Mutating a minibinder against a GFA family protein

The starting design was a 77-residue helical minibinder, modelled with its third helix lying across the strands of a GFA family protein from Pseudomonadota. All structures and effects on binding described here came from computation, not measurement.

Target sequence: MTDGMNGRCLCGNLQFAVRGKRLWVAHCHCDSCRRNTGSAVATFVGYNKDQLTYTRGERKFYESSPGVRRGFCADCGTPMTYEADRCPEEVHLYVSTLDEPGAYRPQLHVFFAERIPWMDLNDDLPRYQGLTPGAEPASWGPLHDQTEGHKG

Starting binder sequence: NGFDVDVDDIDLDQESTEKELAKYKGQSYEGFRAKIAKVEEQIANATSEKEVKRLYRELLIVNMAKAMKLAHDAKHV

On that helix, binder Leu60, Met64, Ala67 and Met68 covered a largely nonpolar surface including target Trp24, Leu108 and Tyr128, while binder Lys66 paired with target Glu89 and Glu90. The binder's N-terminal loop ran past target Lys21 and Arg22, and its first helix leaned on target Trp140. Each mutant was built on and compared with the best binder so far, called the template.

The first mutation was Lys25 to Arg, at a loop position that only grazed target Pro133. It was predicted to be tolerated, with no real gain, so the template stayed. Arg25 formed a hydrogen bond to the backbone of target Gly134, which apparently added little.

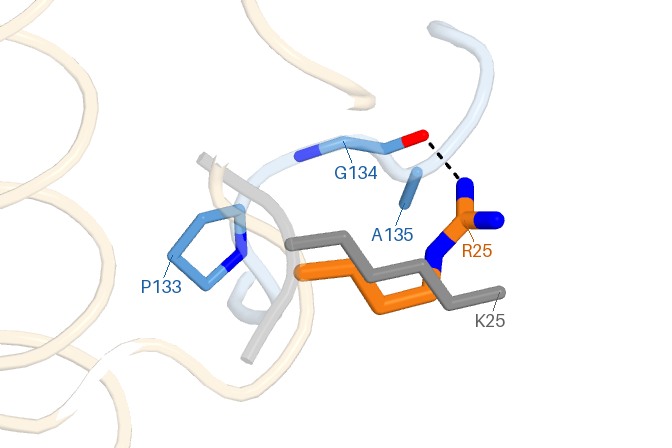
Binder Lys25 to Arg, with the old side chain gray, the new one orange, and target Pro133, Gly134 and Ala135 blue. Dashes in these pictures mark polar contacts in a single prediction; the text counts only contacts that most of the models share.

Next came Glu18 to Asp in the first helix. The glutamate had rested against target Pro137 and Trp140, hydrogen bonding to the latter. By the model, this mutant was far more likely to bind, and it became the template. Asp18 bonded to target Tyr128 instead, binder Gln14 reached the backbone of target Arg127, and binder Leu12 moved from target Gln107 to Pro126. Shortening the side chain by one carbon probably let the helix settle better against this stretch.

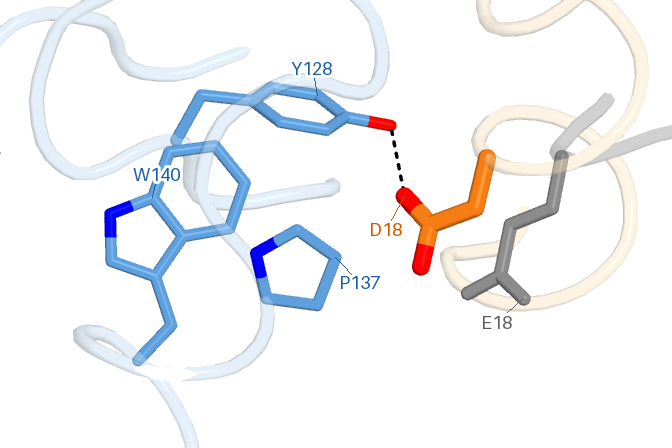
Binder Glu18 to Asp, with target Tyr128, Pro137 and Trp140.

The third mutant combined Asp13 to Lys, Asp18 to Trp and Lys66 to His. Loop residue Asp13 had brushed target Pro126, Asp18 had bonded to target Tyr128, and Lys66 had lain against target Cys87 while making its two salt bridges. The combination was predicted to be severely damaging. No reliable complex emerged, so lost polar pairings were a plausible cause, but no one mutation could be blamed.

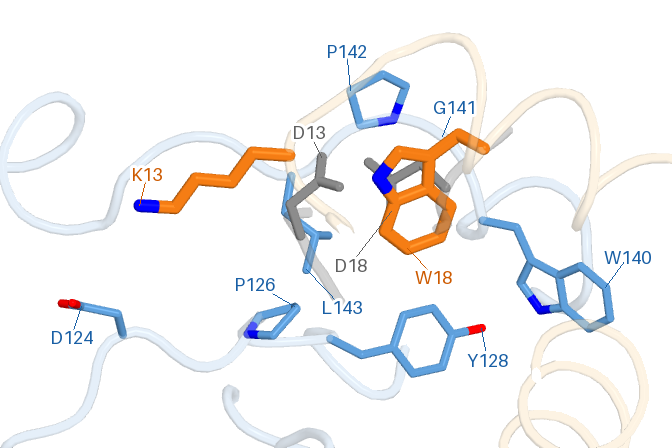
Binder Asp18 to Trp and Asp13 to Lys, with target residues including Pro126, Tyr128 and Trp140.

Met64 to Asn changed a third-helix residue that sat against target Trp24 and Leu108. The model made this mutant less likely to bind. Asn64 still touched both partners, although binder Val77 lost target Ser65. A short polar amide was presumably a poorer match for these greasy side chains than flexible, nonpolar methionine.

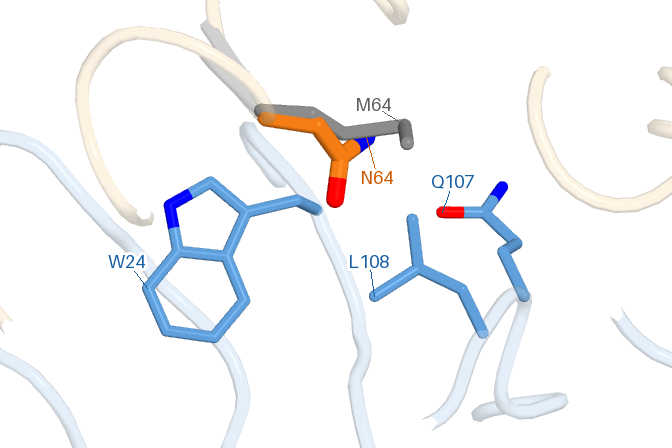
Binder Met64 to Asn, with target Trp24, Gln107 and Leu108.

Met64 to Lys, on that same patch, was then paired with Ala71 to Tyr, further along the helix where alanine touched target Phe111. The prediction was strongly damaging. Lys64 kept the old partners and hydrogen bonded to target Gln107, while Tyr71 reached target Trp24, Tyr82, His92 and Phe111, bonding to the histidine. Placing a charge on a nonpolar patch may have outweighed the added contacts, though the tyrosine could also have been responsible.

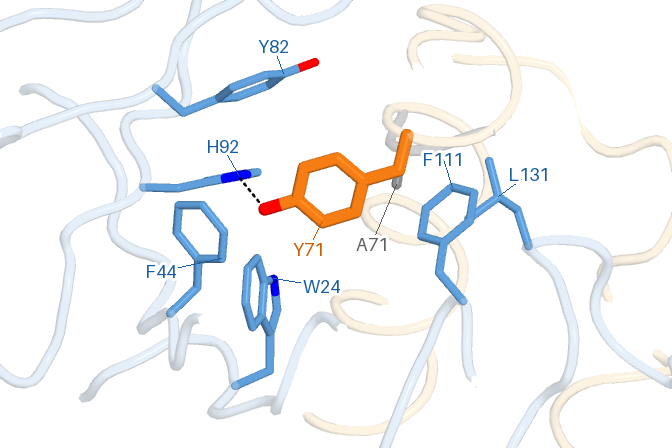
Binder Ala71 to Tyr, with target residues including Trp24, Tyr82, His92 and Phe111.

Two loop mutations followed, Asp8 to Ser and Lys75 to Gly. Asp8 had made a salt bridge with target Arg22 and a backbone hydrogen bond to target Arg105, and Lys75 had leaned on target Phe111. The pair was predicted to be advantageous, and both were carried forward. Ser8 kept the backbone bond and still touched Arg22, while Gly75 had no lasting partner. Binder Asp6 replaced Asp4 and Val5 at target Lys21, and the backbone of binder Val77 bonded to target Arg70. Both ends of the chain may have found a better fit, but the credit could not be divided.

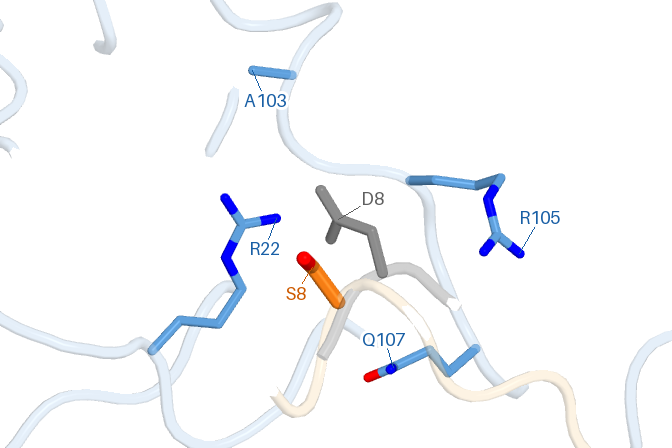
Binder Asp8 to Ser, with target Arg22, Ala103, Arg105 and Gln107.

The seventh mutant carried Arg33 to Leu, His72 to Trp and Asp73 to Ser. Arg33, in the second helix, had paired with target Glu89. His72, ending the third helix, had touched target Ala135, and Asp73 had contacted target Arg86. This mutant was more likely to bind, by the model, and became the template. The binder shifted, and Trp72 nestled among target Trp24, Tyr82, His92, Val110 and Phe111, hydrogen bonding to His92. Ser73 bonded to Arg86, and Leu33 hardly reached Glu89, which now bonded to binder Tyr29. Filling an aromatic pocket with a large ring seemed the likeliest benefit, although it was not tested alone.

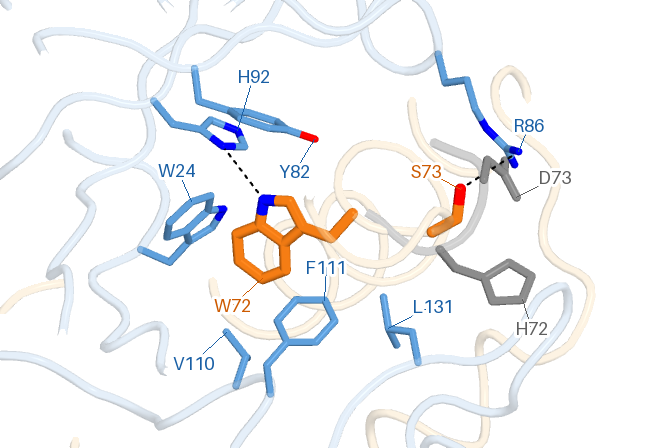
Binder His72 to Trp and Asp73 to Ser, with the old binder overlaid on the new pose near target Trp24, Tyr82, Arg86 and His92.

Thr17 to Ser and Gly75 to Lys altered two lightly engaged positions, the first skimming target Pro126 and Tyr128 and the second target Phe111. Predicted binding was essentially unchanged, and neither was kept. Ser17 behaved like threonine. Lys75 met target Cys33 and Tyr82, but binder His76 lost target Cys28, Phe44 and Tyr82, suggesting an even trade.

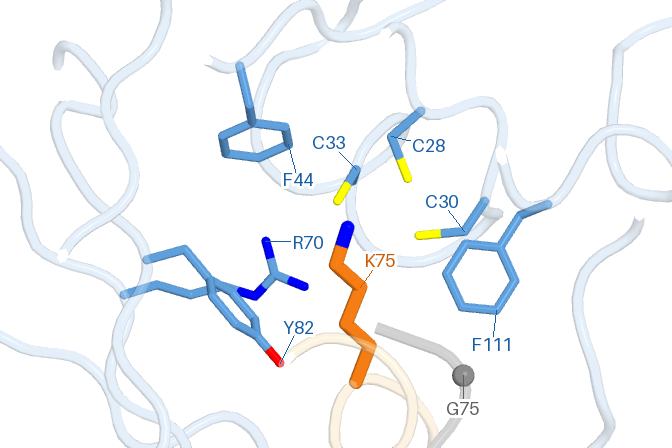
Binder Gly75 to Lys, with the old binder overlaid on the new pose near target Cys33, Phe44, Tyr82 and Phe111.

Asp6 to Glu was tried with Tyr29 to Asn. Asp6 had formed a salt bridge with target Lys21, while Tyr29, in the second helix, had covered target Pro88 and bonded to Glu89. The model rated this mutant much less likely to bind and could not place it with confidence. Since glutamate preserved the charge, the missing tyrosine was the more natural suspect, though an unproven one.

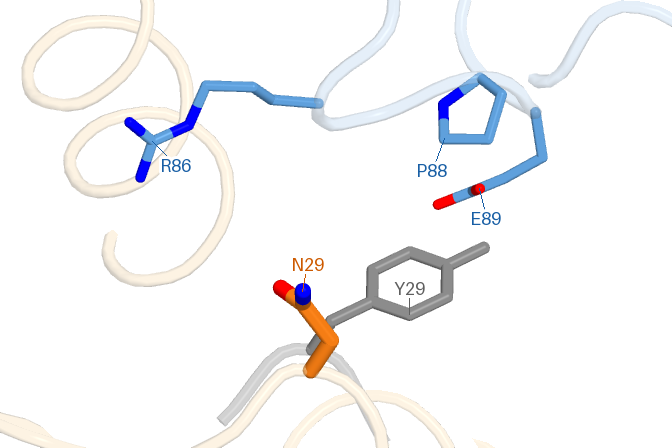
Binder Tyr29 to Asn, with target Arg86, Pro88 and Glu89.

Tyr29 to Phe and Leu33 to Ile changed two residues facing target Glu89, one hydrogen bonded to it and one scarcely in contact. Together they were predicted to be highly damaging. Phe29 touched target Cys87 instead, the binder moved, and its Trp72 lost target Trp24 and Tyr82. The tyrosine hydroxyl may have helped hold the pose, but isoleucine, which suits helices less well than leucine, could also have contributed.

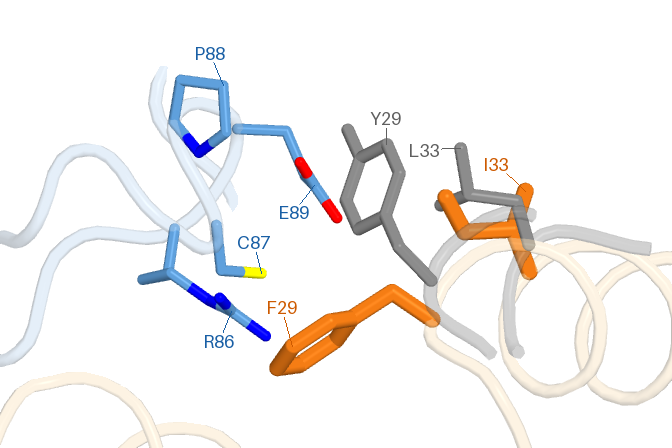
Binder Tyr29 to Phe and Leu33 to Ile, with target Arg86, Cys87, Pro88 and Glu89.

The third helix then received Met68 to Leu, Ala71 to Val and Trp72 to Phe. Met68 had spanned target Tyr128, Leu131 and Trp140, the Ala71 backbone had bonded to target Tyr82, and Trp72 had occupied the aromatic pocket. Binding became far less likely, by the model. Leu68 touched only target Val110, Val71 pressed against target Tyr82, Cys87 and His92, and Phe72 reached neither Tyr82 nor His92. Similar hydrophobicity probably could not replace the original shapes and the indole's hydrogen bond.

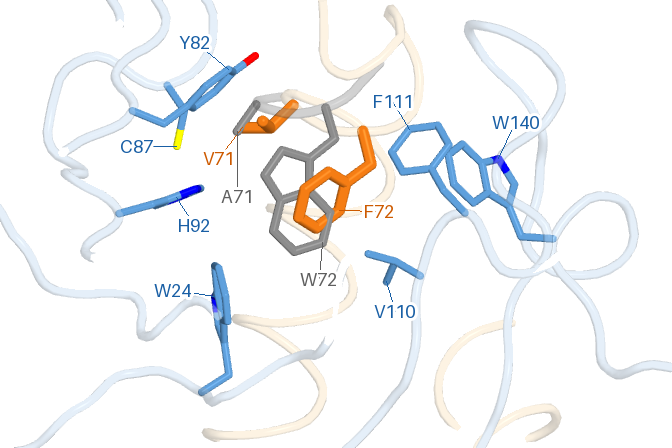
Binder Trp72 to Phe and Ala71 to Val, with target residues including Trp24, Tyr82, His92 and Phe111.

Ser73 to Gln lengthened the loop residue that hydrogen bonded to target Arg86. The mutation was predicted to be tolerated but was not adopted. Gln73 gave up that bond and merely grazed target Leu131, while the binder's tail exchanged backbone bonds to target Arg70 and Ser64 for others to Ser65 and Tyr82. The serine's bond therefore looked dispensable.

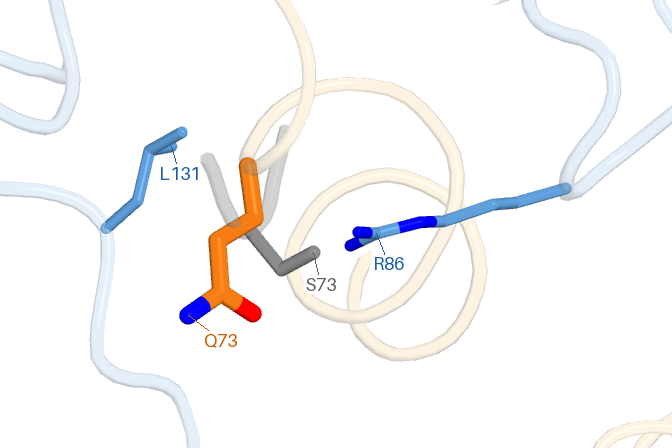
Binder Ser73 to Gln, with target Arg86 and Leu131.

Another mutant joined Lys25 to Arg with Leu70 to Phe. Lys25 had no stable partner, and Leu70, in the third helix, lay against target Arg86 and Cys87. The model found it about as likely to bind as the template, which was retained. Arg25 brushed target Pro142 and Phe70 kept leucine's partners, so there seemed to be room for a ring but no clear reward.

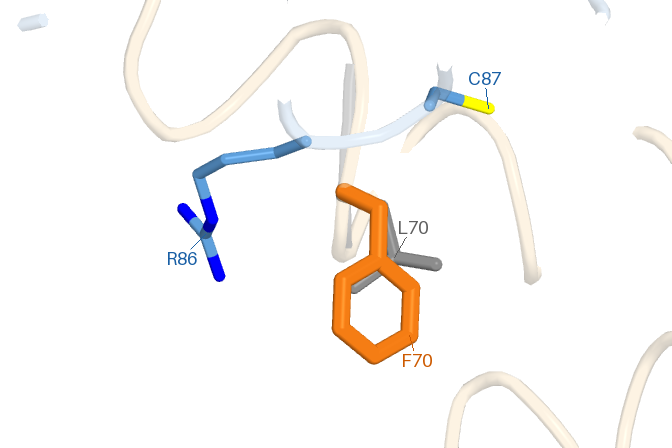
Binder Leu70 to Phe, with target Arg86 and Cys87.

Asp18 to Glu was combined with Lys66 to Met. Asp18 had bonded to target Tyr128, and Lys66 had bridged target Glu89 and Glu90. These mutations were predicted to be very damaging, and no dependable pose was obtained. Methionine could not form salt bridges, but glutamate at 18 had already fared much worse than aspartate, leaving the share due to position 66 uncertain.

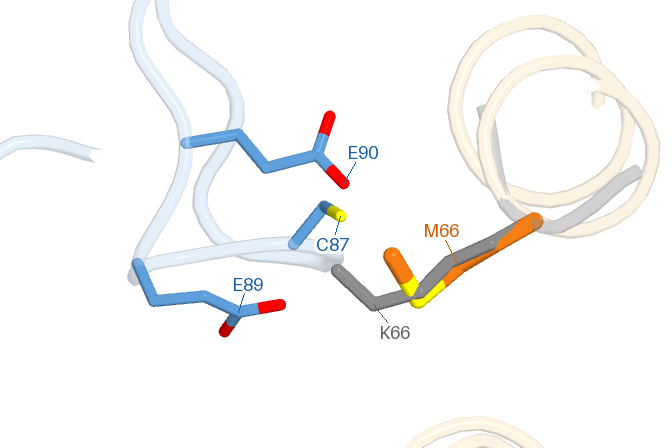
Binder Lys66 to Met, with target Cys87, Glu89 and Glu90.

Asp18 to Glu was also tried with Ser73 to Asp, replacing the hydrogen-bond partners of target Tyr128 and Arg86, respectively. By the model, the mutant was far less likely to bind. Glu18 touched Tyr128 without bonding to it, and Asp73 made a salt bridge with Arg86 and touched target Trp140. Binder Asp11 lost its salt bridge with target Arg105. The earlier single mutation pointed to position 18 as the probable cause.

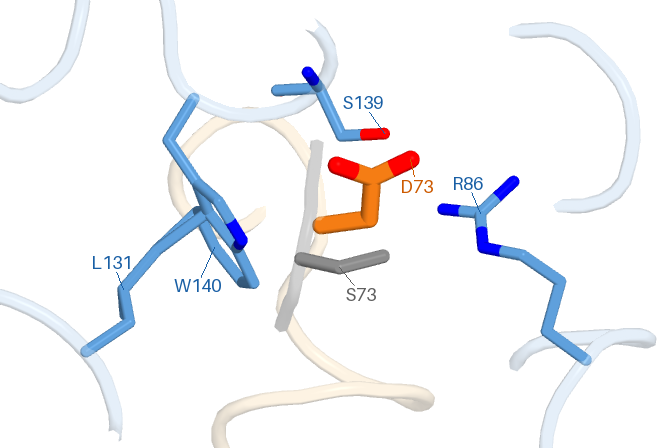
Binder Ser73 to Asp, with target Arg86, Leu131, Ser139 and Trp140.

Lys25 to Tyr came with Asn63 to Phe. Lys25 had made no consistent contact, whereas Asn63, in the third helix, had sat against target Leu23. The predicted effect was severely damaging. Without a trustworthy pose, no contacts could explain it, though a bulky ring at 63 might have crowded the interface.

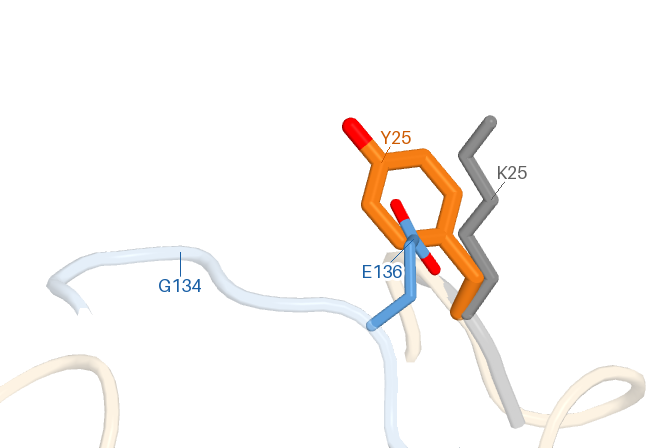
Binder Lys25 to Tyr, with target Gly134 and Glu136.

The best design overall was the seventh mutant, which carried Asp8 to Ser, Glu18 to Asp, Arg33 to Leu, His72 to Trp, Asp73 to Ser and Lys75 to Gly. Its interface was confidently predicted, and by the model it was far more likely to bind than the start.

Final binder sequence: NGFDVDVSDIDLDQESTDKELAKYKGQSYEGFLAKIAKVEEQIANATSEKEVKRLYRELLIVNMAKAMKLAWSAGHV

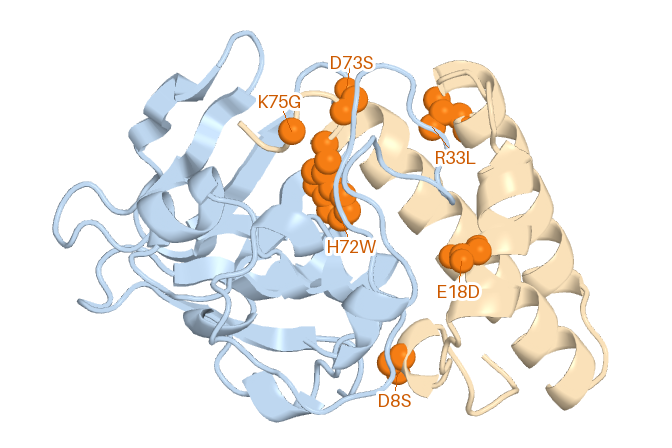
The final complex, with the target pale blue, the binder pale orange and side chains that differ from the start as orange spheres.

For this target, the predictions favored a nonpolar helical face, with binder Leu60, Met64 and Ala67 over target Trp24, and binder Met68 against target Tyr128, Leu131 and Trp140. The best design ended that helix with Trp72, whose ring filled the aromatic pocket and bonded to target His92. The clearest preferences, each isolated by a single mutation, were aspartate over glutamate at binder position 18, facing target Tyr128, and methionine over asparagine at 64.

Combined mutations gave less direct support for Met68 and Trp72, for a positive Lys66 beside target Glu89 and Glu90, and for the ring and hydroxyl of binder Tyr29. Binder positions 17, 25, 70, 73 and 75 each accepted at least one alternative with little predicted change. The predictions disfavored mutants with polar or charged residues at 64, longer side chains at 18, no lysine at 66, no tyrosine at 29, or aromatic bulk at 63 or 71.